The target is a SpoU rRNA methylase family protein from Psychroflexus: MSQQLEHHQVGHIPTKAKLTLVIPELSSPANLGSIFRIADAFGVQCIFLTENVQQLMQSNRFKRTSRSTEQYLSTKQYSSTEDLLKQLQDSGSHLVALELTNKSQDISTYHFKNPNMALIIGHEKIGLSEDILEQIETHLHINMYGNNSSLNVAQCLGIGLYEISKQSNA

The starting design is an 80-residue minibinder: DEEDEEEREAELYRLLYFLKYYFGLSDEQFEAVMRAFERAMARFEDSDEVDEEDREVFFLTFLIRLILYAYRRQLREREQ

The two are predicted to dock like this:
């Protein structure tokens, strides 16, 4: 029936499902703005930010790329990524890192089974620290044909959320 | 420098073609995306007040629009 809804009304995540983002470190306000825009479009319920990352939201570059989506998204500041990931895991969230690692799998062939997911995204240049990665059970990467991707973090998130959305309606 | 700009632009076109394959866009759909990109680029290049940060934001924003286009197409196909 409803083929076109208002942008902020299009959240087709199951009522008991949760999709959250965790951003421990990030340098570019423009990247954060793009992350917010994508998160809103895909119906992410909450974005966890450290204080340093949240400060990027004051930048004009953030505001230009986010297109006001920060008004529709729940954000929560946190101080310890290690403690937050434990809390999310204890509450039933499947922890997923979007990062190429020695154990990562191609996201296009990965089967998502838990509707509650926390996506952890790393810094543009250095990724996620080894200590953080050791806490995360699932590492996924995006495989590009013939080219090692230099996709920026927001593009990786967009592709990741696209793959999750594709499977959630299968 | 213009050589750096040409290299960066060429990399962007390669990324757009990669995303065409990744999202399974038809040739017609991709042509529509490319026309929109070229119009936006032309207006951007004609502007006298563009700095390096504005250029970075422009390219990032357009790539995000492509990702959102693919997502909205996915939603429409499921509604039908």
């Amino acid at each position: 029936m409803s083929q076109q809804l208002e942008h902020h009304q299009v959240g087709h995540i199951p009522t008991k499902a949760k999709l959250t983002l965790v951003i421990p470190e990030l340098s570019s306000p423009a990247n954060l703005g793009s992350i917010f825009r994508i998160a809103d479009a895909f119906g992410v319920q909450c974005i966890f930010l450290t204080e340093n990352v949240q400060q990027l939201m004051q930048s004009n570059r953030f505001k230009r790329t986010s297109r006001s989506t920060e008004q529709y998204l729940s954000t929560k500041q946190y101080s310890s990524t290690e403690d937050l990931l434990k809390q999310l895991q204890d509450s039933g969230s499947h922890l997923v890192a979007l990062e190429l690692t020695n154990k990562s799998q191609d996201i296009s062939t990965y089967h998502f089974k838990n509707p509650n997911m926390a996506l952890i995204i790393g810094h543009e240049k250095i990724g996620l620290s080894e200590d953080i990665l050791e806490q995360i059970e699932t590492h996924l990467h995006i495989n590009m044909y013939g080219n090692n991707s230099s996709l920026n973090v927001a593009q990786c998130l967009g592709i990741g959320l696209y793959e999750i959305s594709k499977q959630s309606n299968a | 420098d213009e050589e750096d700009e040409e290299e960066r632009e060429a990399e962007l076109y390669r990324l757009l073609y990669f995303l065409k394959y990744y999202f399974g866009l038809s040739d017609e759909q991709f042509e529509a995306v490319m026309r929109a990109f070229e119009r936006a680029m032309a207006r951007f290049e004609d502007s006298d007040e563009v700095d390096e940060e504005d250029r970075e934001v422009f390219f990032l924003t357009f790539l995000i629009r492509l990702i959102l286009y693919a997502y909205r197409r996915q939603l429409r196909e499921r509604e039908q």

The site combines a largely hydrophobic surface, including target Ile38, Phe42, Met144, Ile159 and Tyr162, with a basic patch around target Arg37, Arg61 and Arg64. The binder meets it with helices 1 and 3. All structures and binding effects described here are computed predictions, not laboratory measurements.

The p.Tyr71Ile/p.Glu79Thr variant, modelled with the target, is seemingly a weaker binder than the starting design. In helix 3, Tyr71 rests against target Phe42 and Ser165, while Glu79 has no lasting contact. Isoleucine may not fill the ring's space, but the variant cannot be placed reliably, so this remains a guess.

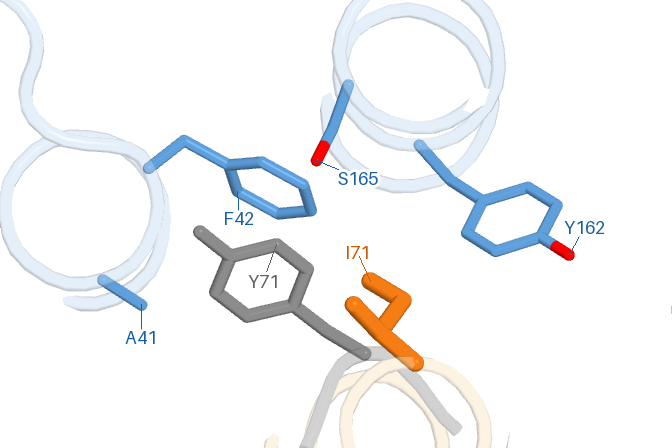
The p.Tyr71Ile mutation, with the old side chain gray, the new one orange, and target residues including Phe42 and Ser165 blue. Each close-up shows one of several predicted models, with close polar atoms joined by dashes; the text follows the consensus of the predictions, so the two can differ.

If you make p.Leu60Lys/p.Arg78Tyr in the starting design, predicted binding goes down. Binder Leu60 touches target Ala30, and Arg78 hydrogen-bonds to the backbone of target Ser165 and Lys166. The new complex is uncertain; lysine may be unwelcome near the basic patch, and tyrosine may not reproduce arginine's bonds.

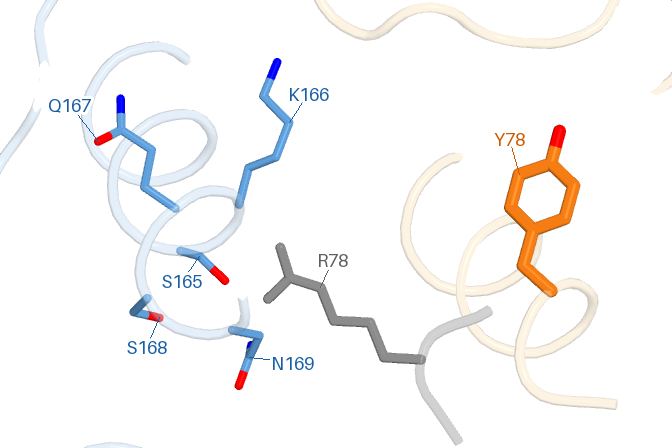
The p.Arg78Tyr mutation, overlaid on the earlier pose beside target Ser165, Lys166 and Asn169.

Introducing p.Thr61Ile/p.Leu68Phe lowers predicted affinity. Both original helix 3 residues graze target Arg37, and Leu68 also brushes target Ala41. Larger hydrophobic groups might crowd this spot, although no dependable arrangement emerges to show it.

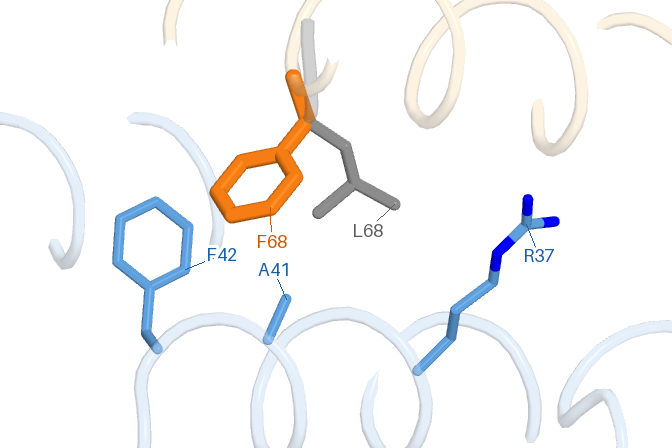
The p.Leu68Phe mutation, overlaid on the earlier pose beside target Arg37, Ala41 and Phe42.

As a result of p.Phe23His/p.Glu56Arg, computed affinity decreases. Phe23 in helix 1 lies against target Tyr162, and Glu56 in helix 3 just reaches target Arg61. The variant's placement is unresolved, but a more polar ring and a positive charge facing arginine are both plausible costs.

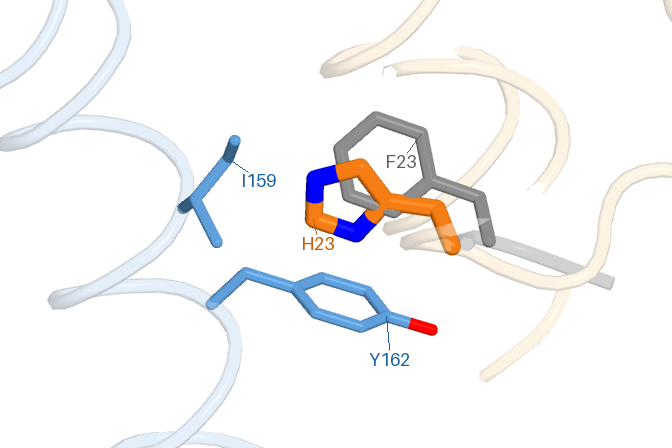
The p.Phe23His mutation, overlaid on the earlier pose beside target Ile159 and Tyr162.

The p.Val57Asp/p.Leu60Glu variant is modelled as a far stronger binder and becomes the current lead. In helix 3, Val57 touches target Thr65; Asp57 keeps that contact and adds salt bridges to target Arg61 and Arg64. Glu60 trades leucine's contact with target Ala30 for hydrogen bonds to target Asn152 and Gln155. Elsewhere, binder Glu11 gains bonds to target Ser149 and Ser150. Carboxylates apparently suit this basic, polar region, though the credit cannot be divided between them.

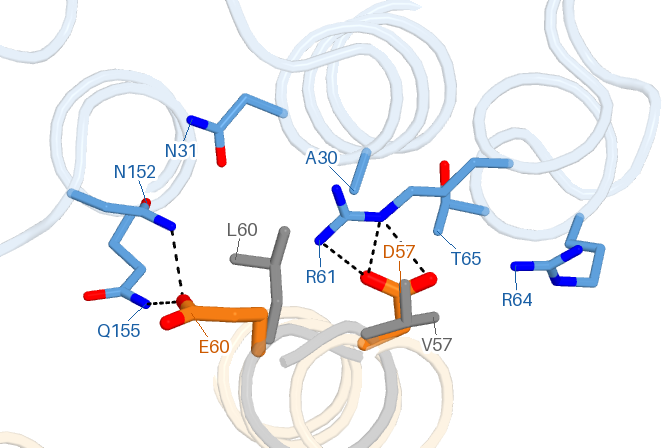
The p.Val57Asp/p.Leu60Glu mutations among target Ala30, Arg61, Arg64, Thr65, Asn152 and Gln155.

If you make p.Glu56Gln/p.Arg78Glu in the current lead, predicted binding drops. Binder Glu56 now forms a salt bridge with target Arg61, which neutral glutamine gives up. Glu78 only skims target Lys166 and Asn169 and cannot donate arginine's hydrogen bonds to the target backbone. Helix 1 also loses bonds to target Ser149 and Ser150, so several losses may contribute.

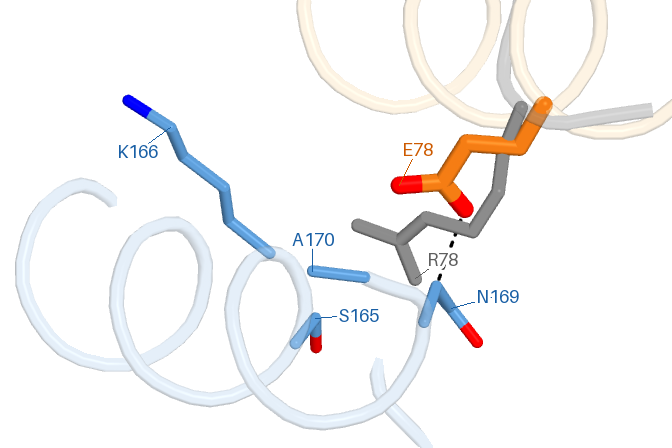
The p.Arg78Glu mutation near target Ser165, Lys166, Asn169 and Ala170.

Introducing p.Phe23Leu sharply lowers predicted affinity. Leucine still meets target Tyr162, but binder Leu15, Asp57 and Arg78 lose contacts with target Ser149, Thr65 and Ser165, respectively. This single mutation suggests that hydrophobicity is not enough here: the flat phenyl ring may help seat the whole binder.

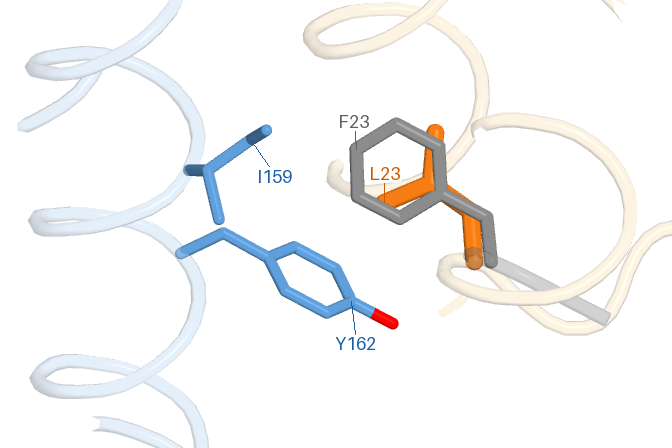
The p.Phe23Leu mutation beside target Ile159 and Tyr162.

As a result of p.Phe59His, computed affinity increases, and this design becomes the current lead. Neither residue at this helix 3 position contacts the target consistently. Binder Glu11 even loses its bond to target Ser150, and Asp57 its contact with target Thr65, so the contacts do not explain the gain.

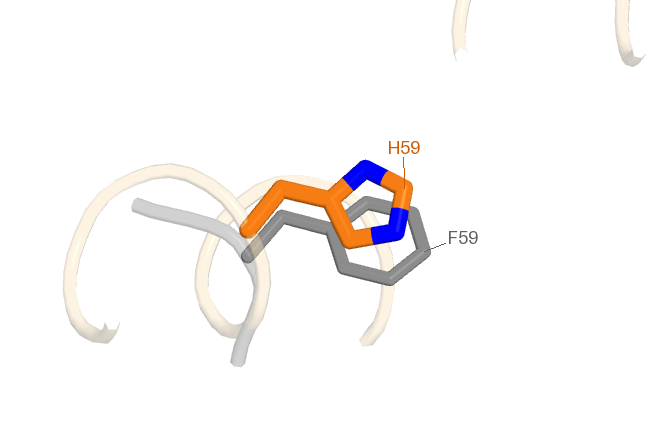
The p.Phe59His mutation, with no target residue close enough to draw.

The modelled p.Arg35Asp variant is seemingly no different as a binder and is not carried forward. Position 35, in helix 2, has no stable target partner with either charge. Binder Leu68 gains packing against target Ala41 and Phe42, and Ala70 against target Tyr162, without evident benefit.

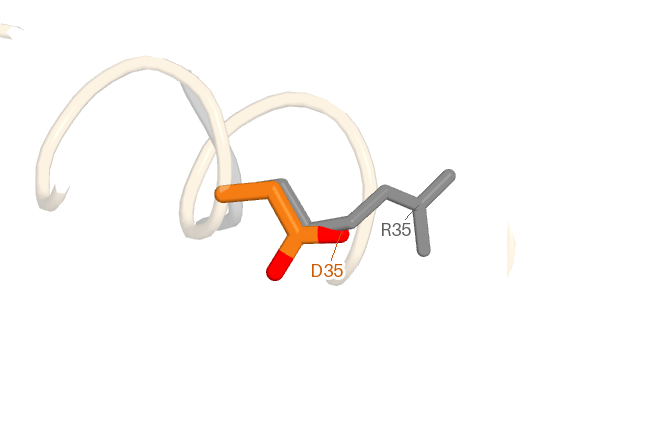
The p.Arg35Asp mutation, with no target residue within drawing range.

If you make p.Asp57Arg/p.Leu75Gln, expected binding goes down. Arg57 forfeits aspartate's salt bridge to target Arg61 and leans on target Ala30 instead. Farther along helix 3, Gln75 brushes target Ser165 and Asn169, where leucine has no lasting contact. Charge reversal beside the basic patch is a likely cause, though it is not tested alone.

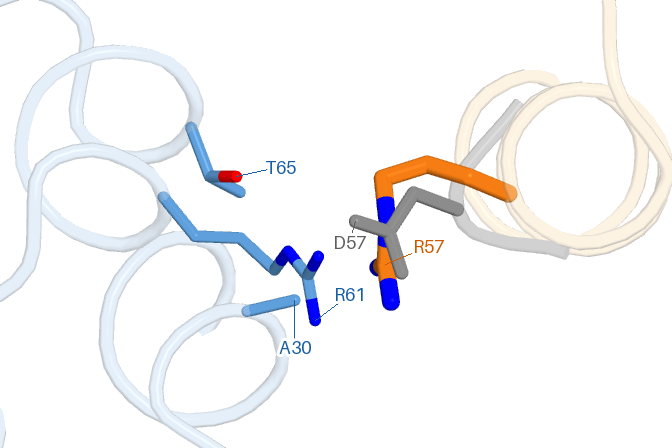
The p.Asp57Arg mutation near target Ala30, Arg61 and Thr65.

Introducing p.Leu15Trp/p.Leu75Ile lowers predicted affinity. In helix 1, Leu15 touches target Ser149, whereas tryptophan spreads over target Met144, Ser150 and Leu151. Binder Glu11 and Arg14 lose contacts with target Ser149, so the bulky ring may disturb the fit against this loop. Ile75, like leucine, has no regular partner but could still contribute.

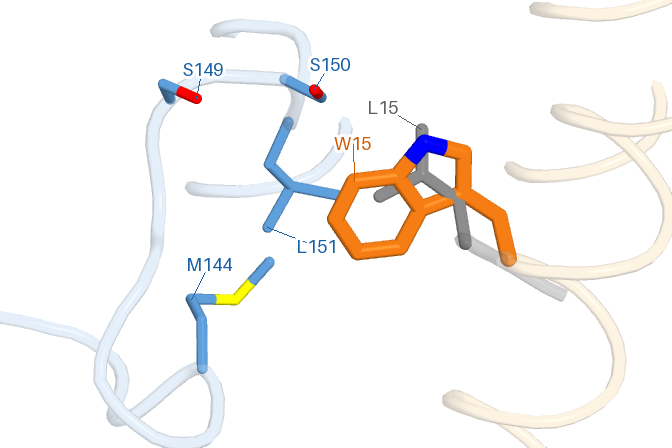
The p.Leu15Trp mutation beside target Met144, Ser149, Ser150 and Leu151.

As a result of p.Ile64Glu/p.Ile67Ala, computed affinity falls steeply. In the middle of helix 3, Ile64 nestles among target Ser34, Ile38, Ala154 and Gln155, and Ile67 covers target Gln155 and Gly158. The variant yields no trustworthy complex. Burying a charge while shrinking its neighbour probably undermines the interface's core.

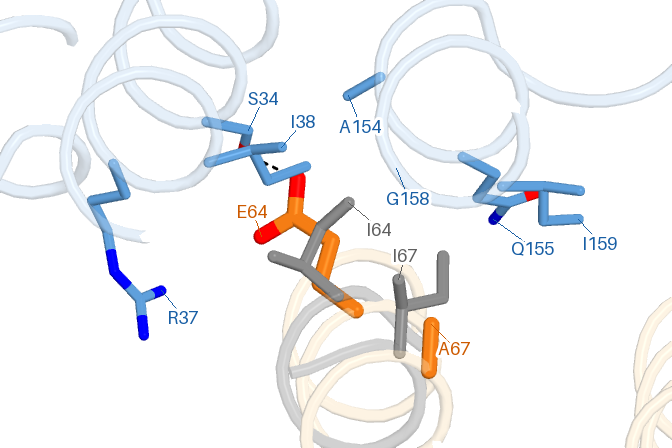
The p.Ile64Glu/p.Ile67Ala mutations among target Ser34, Ile38, Ala154, Gln155 and Gly158.

The p.Glu11Asp/p.Leu75Thr variant, modelled in the complex, appears to bind far more weakly. Glu11 in helix 1 reaches target Ser149, but here the shorter aspartate does not. Binder Arg14 and Leu15 also let go of that serine, and Asp54 loses its salt bridge to target Arg64. Thr75 has no persistent contact, though threonine favors helices less than leucine does.

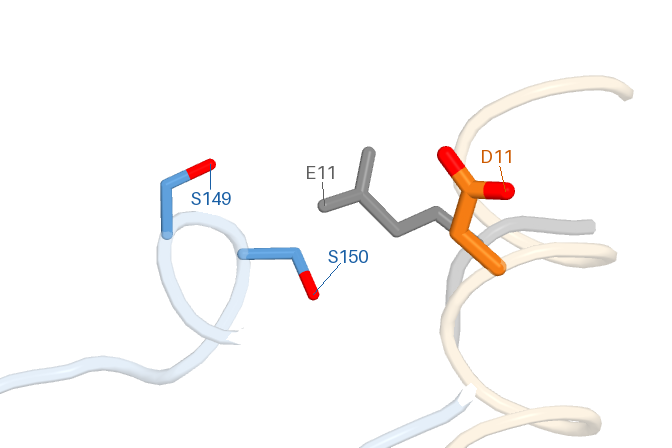
The p.Glu11Asp mutation near target Ser149 and Ser150.

If you make p.Leu15Ile/p.Leu68Pro, predicted binding drops greatly. Residue 15 moves from target Ser149 to Gln155, and Pro68 presses against target Ile38, Ala41 and Phe42, a surface leucine only grazes. The binder shifts, and its Leu63 and Ile67 leave target Gln155. Proline lacks a backbone amide hydrogen and may distort helix 3, outweighing its new contacts.

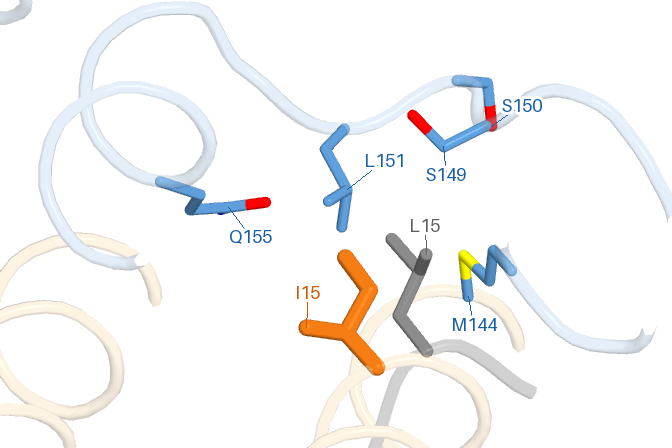
The p.Leu15Ile mutation near target Met144, Ser149, Leu151 and Gln155.

Introducing p.Tyr22Phe/p.Ala70Asp greatly lowers expected affinity. Tyr22 in helix 1 lies against target Ile159 and hydrogen-bonds to target Glu163, while Ala70 in helix 3 lightly touches target Tyr162. Phenylalanine lacks the bonding hydroxyl, and aspartate brings charge beside an aromatic surface. Either could hurt, but the variant's position is too uncertain to tell.

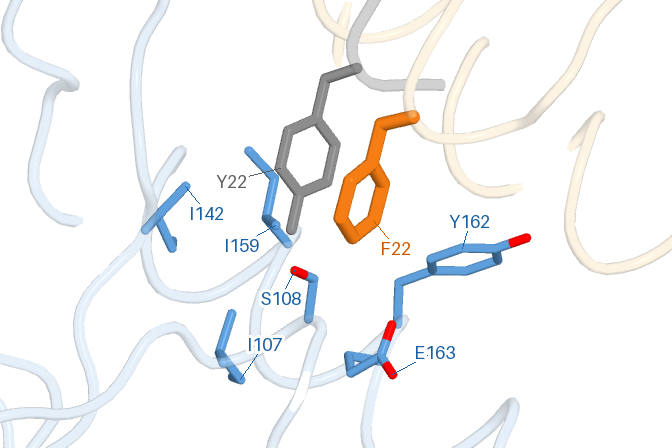
The p.Tyr22Phe mutation near target Ile159, Tyr162 and Glu163.

With p.Glu11Asp alone, computed affinity holds, and the current lead is retained. Aspartate replaces glutamate's packing against target Ser149 with a hydrogen bond. The large loss from p.Glu11Asp/p.Leu75Thr therefore seems to reflect Thr75 or the combination.

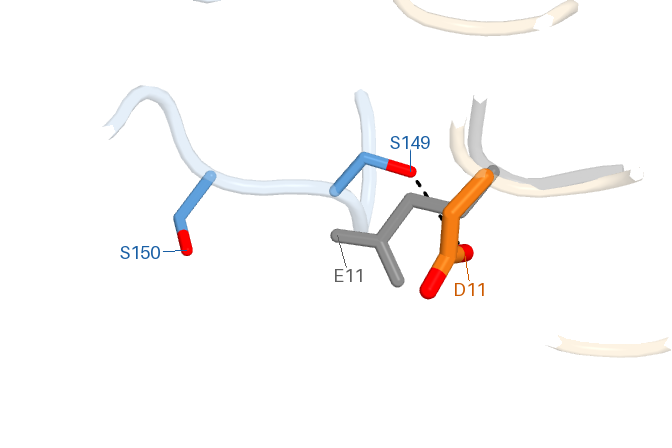
The single p.Glu11Asp mutation beside target Ser149 and Ser150.

The modelled p.Asp54Thr/p.Thr61Asp variant is seemingly a stronger binder and becomes the current lead. In helix 3, Thr54 surrenders a salt bridge to target Arg64, but binder Glu53 takes up that partner, and Glu56 pairs with target Arg61. Where Thr61 only skims the surface, Asp61 forms salt bridges with target Arg37 and Arg67. This broader charge pairing plausibly outweighs some lost packing by binder Leu63 and Ile64.

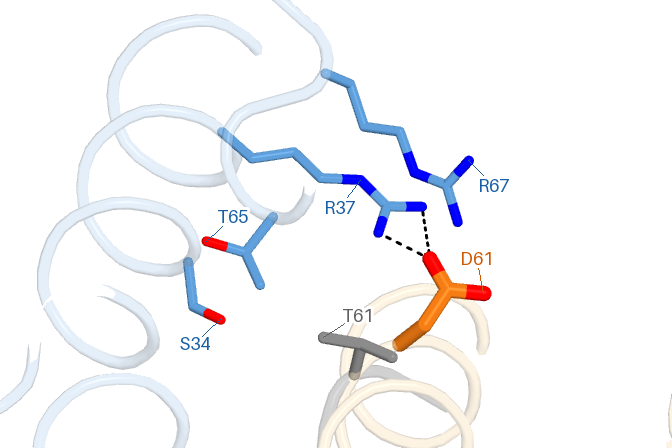
The p.Thr61Asp mutation among target Ser34, Arg37, Thr65 and Arg67.

The best design overall, predicted to bind far better than the start, carries p.Asp54Thr/p.Val57Asp/p.Phe59His/p.Leu60Glu/p.Thr61Asp: DEEDEEEREAELYRLLYFLKYYFGLSDEQFEAVMRAFERAMARFEDSDEVDEETREDFHEDFLIRLILYAYRRQLREREQ

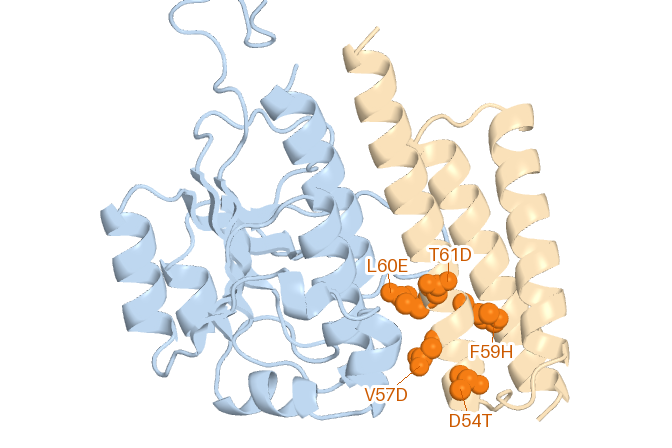
The final complex, with the target pale blue, the binder pale orange, and side chains that differ from the start as orange spheres.

The predictions favor a binder with an acidic stretch beside a hydrophobic core. On helix 3, carboxylates at positions 53, 56, 57 and 61 answer the target's arginines, and Glu60 bonds to target Asn152 and Gln155. Binder Ile64, Ile67, Leu68 and Tyr71 supply packing, while Gln74 and Arg78 bond to the target backbone. Histidine is preferred to phenylalanine at 59, for reasons the contacts leave open.

On helix 1, the predictions favor Phe23 against target Tyr162 and retain Tyr22 bonded to target Glu163, hydrophobic Phe18 and Leu19, and Leu15 with either acid at 11 beside target Ser149. They disfavor leucine at 23. With less certainty, because the mutations come in pairs, they also argue against positive charge facing the basic patch, charged or undersized residues in the core, and proline at 68 or threonine at 75.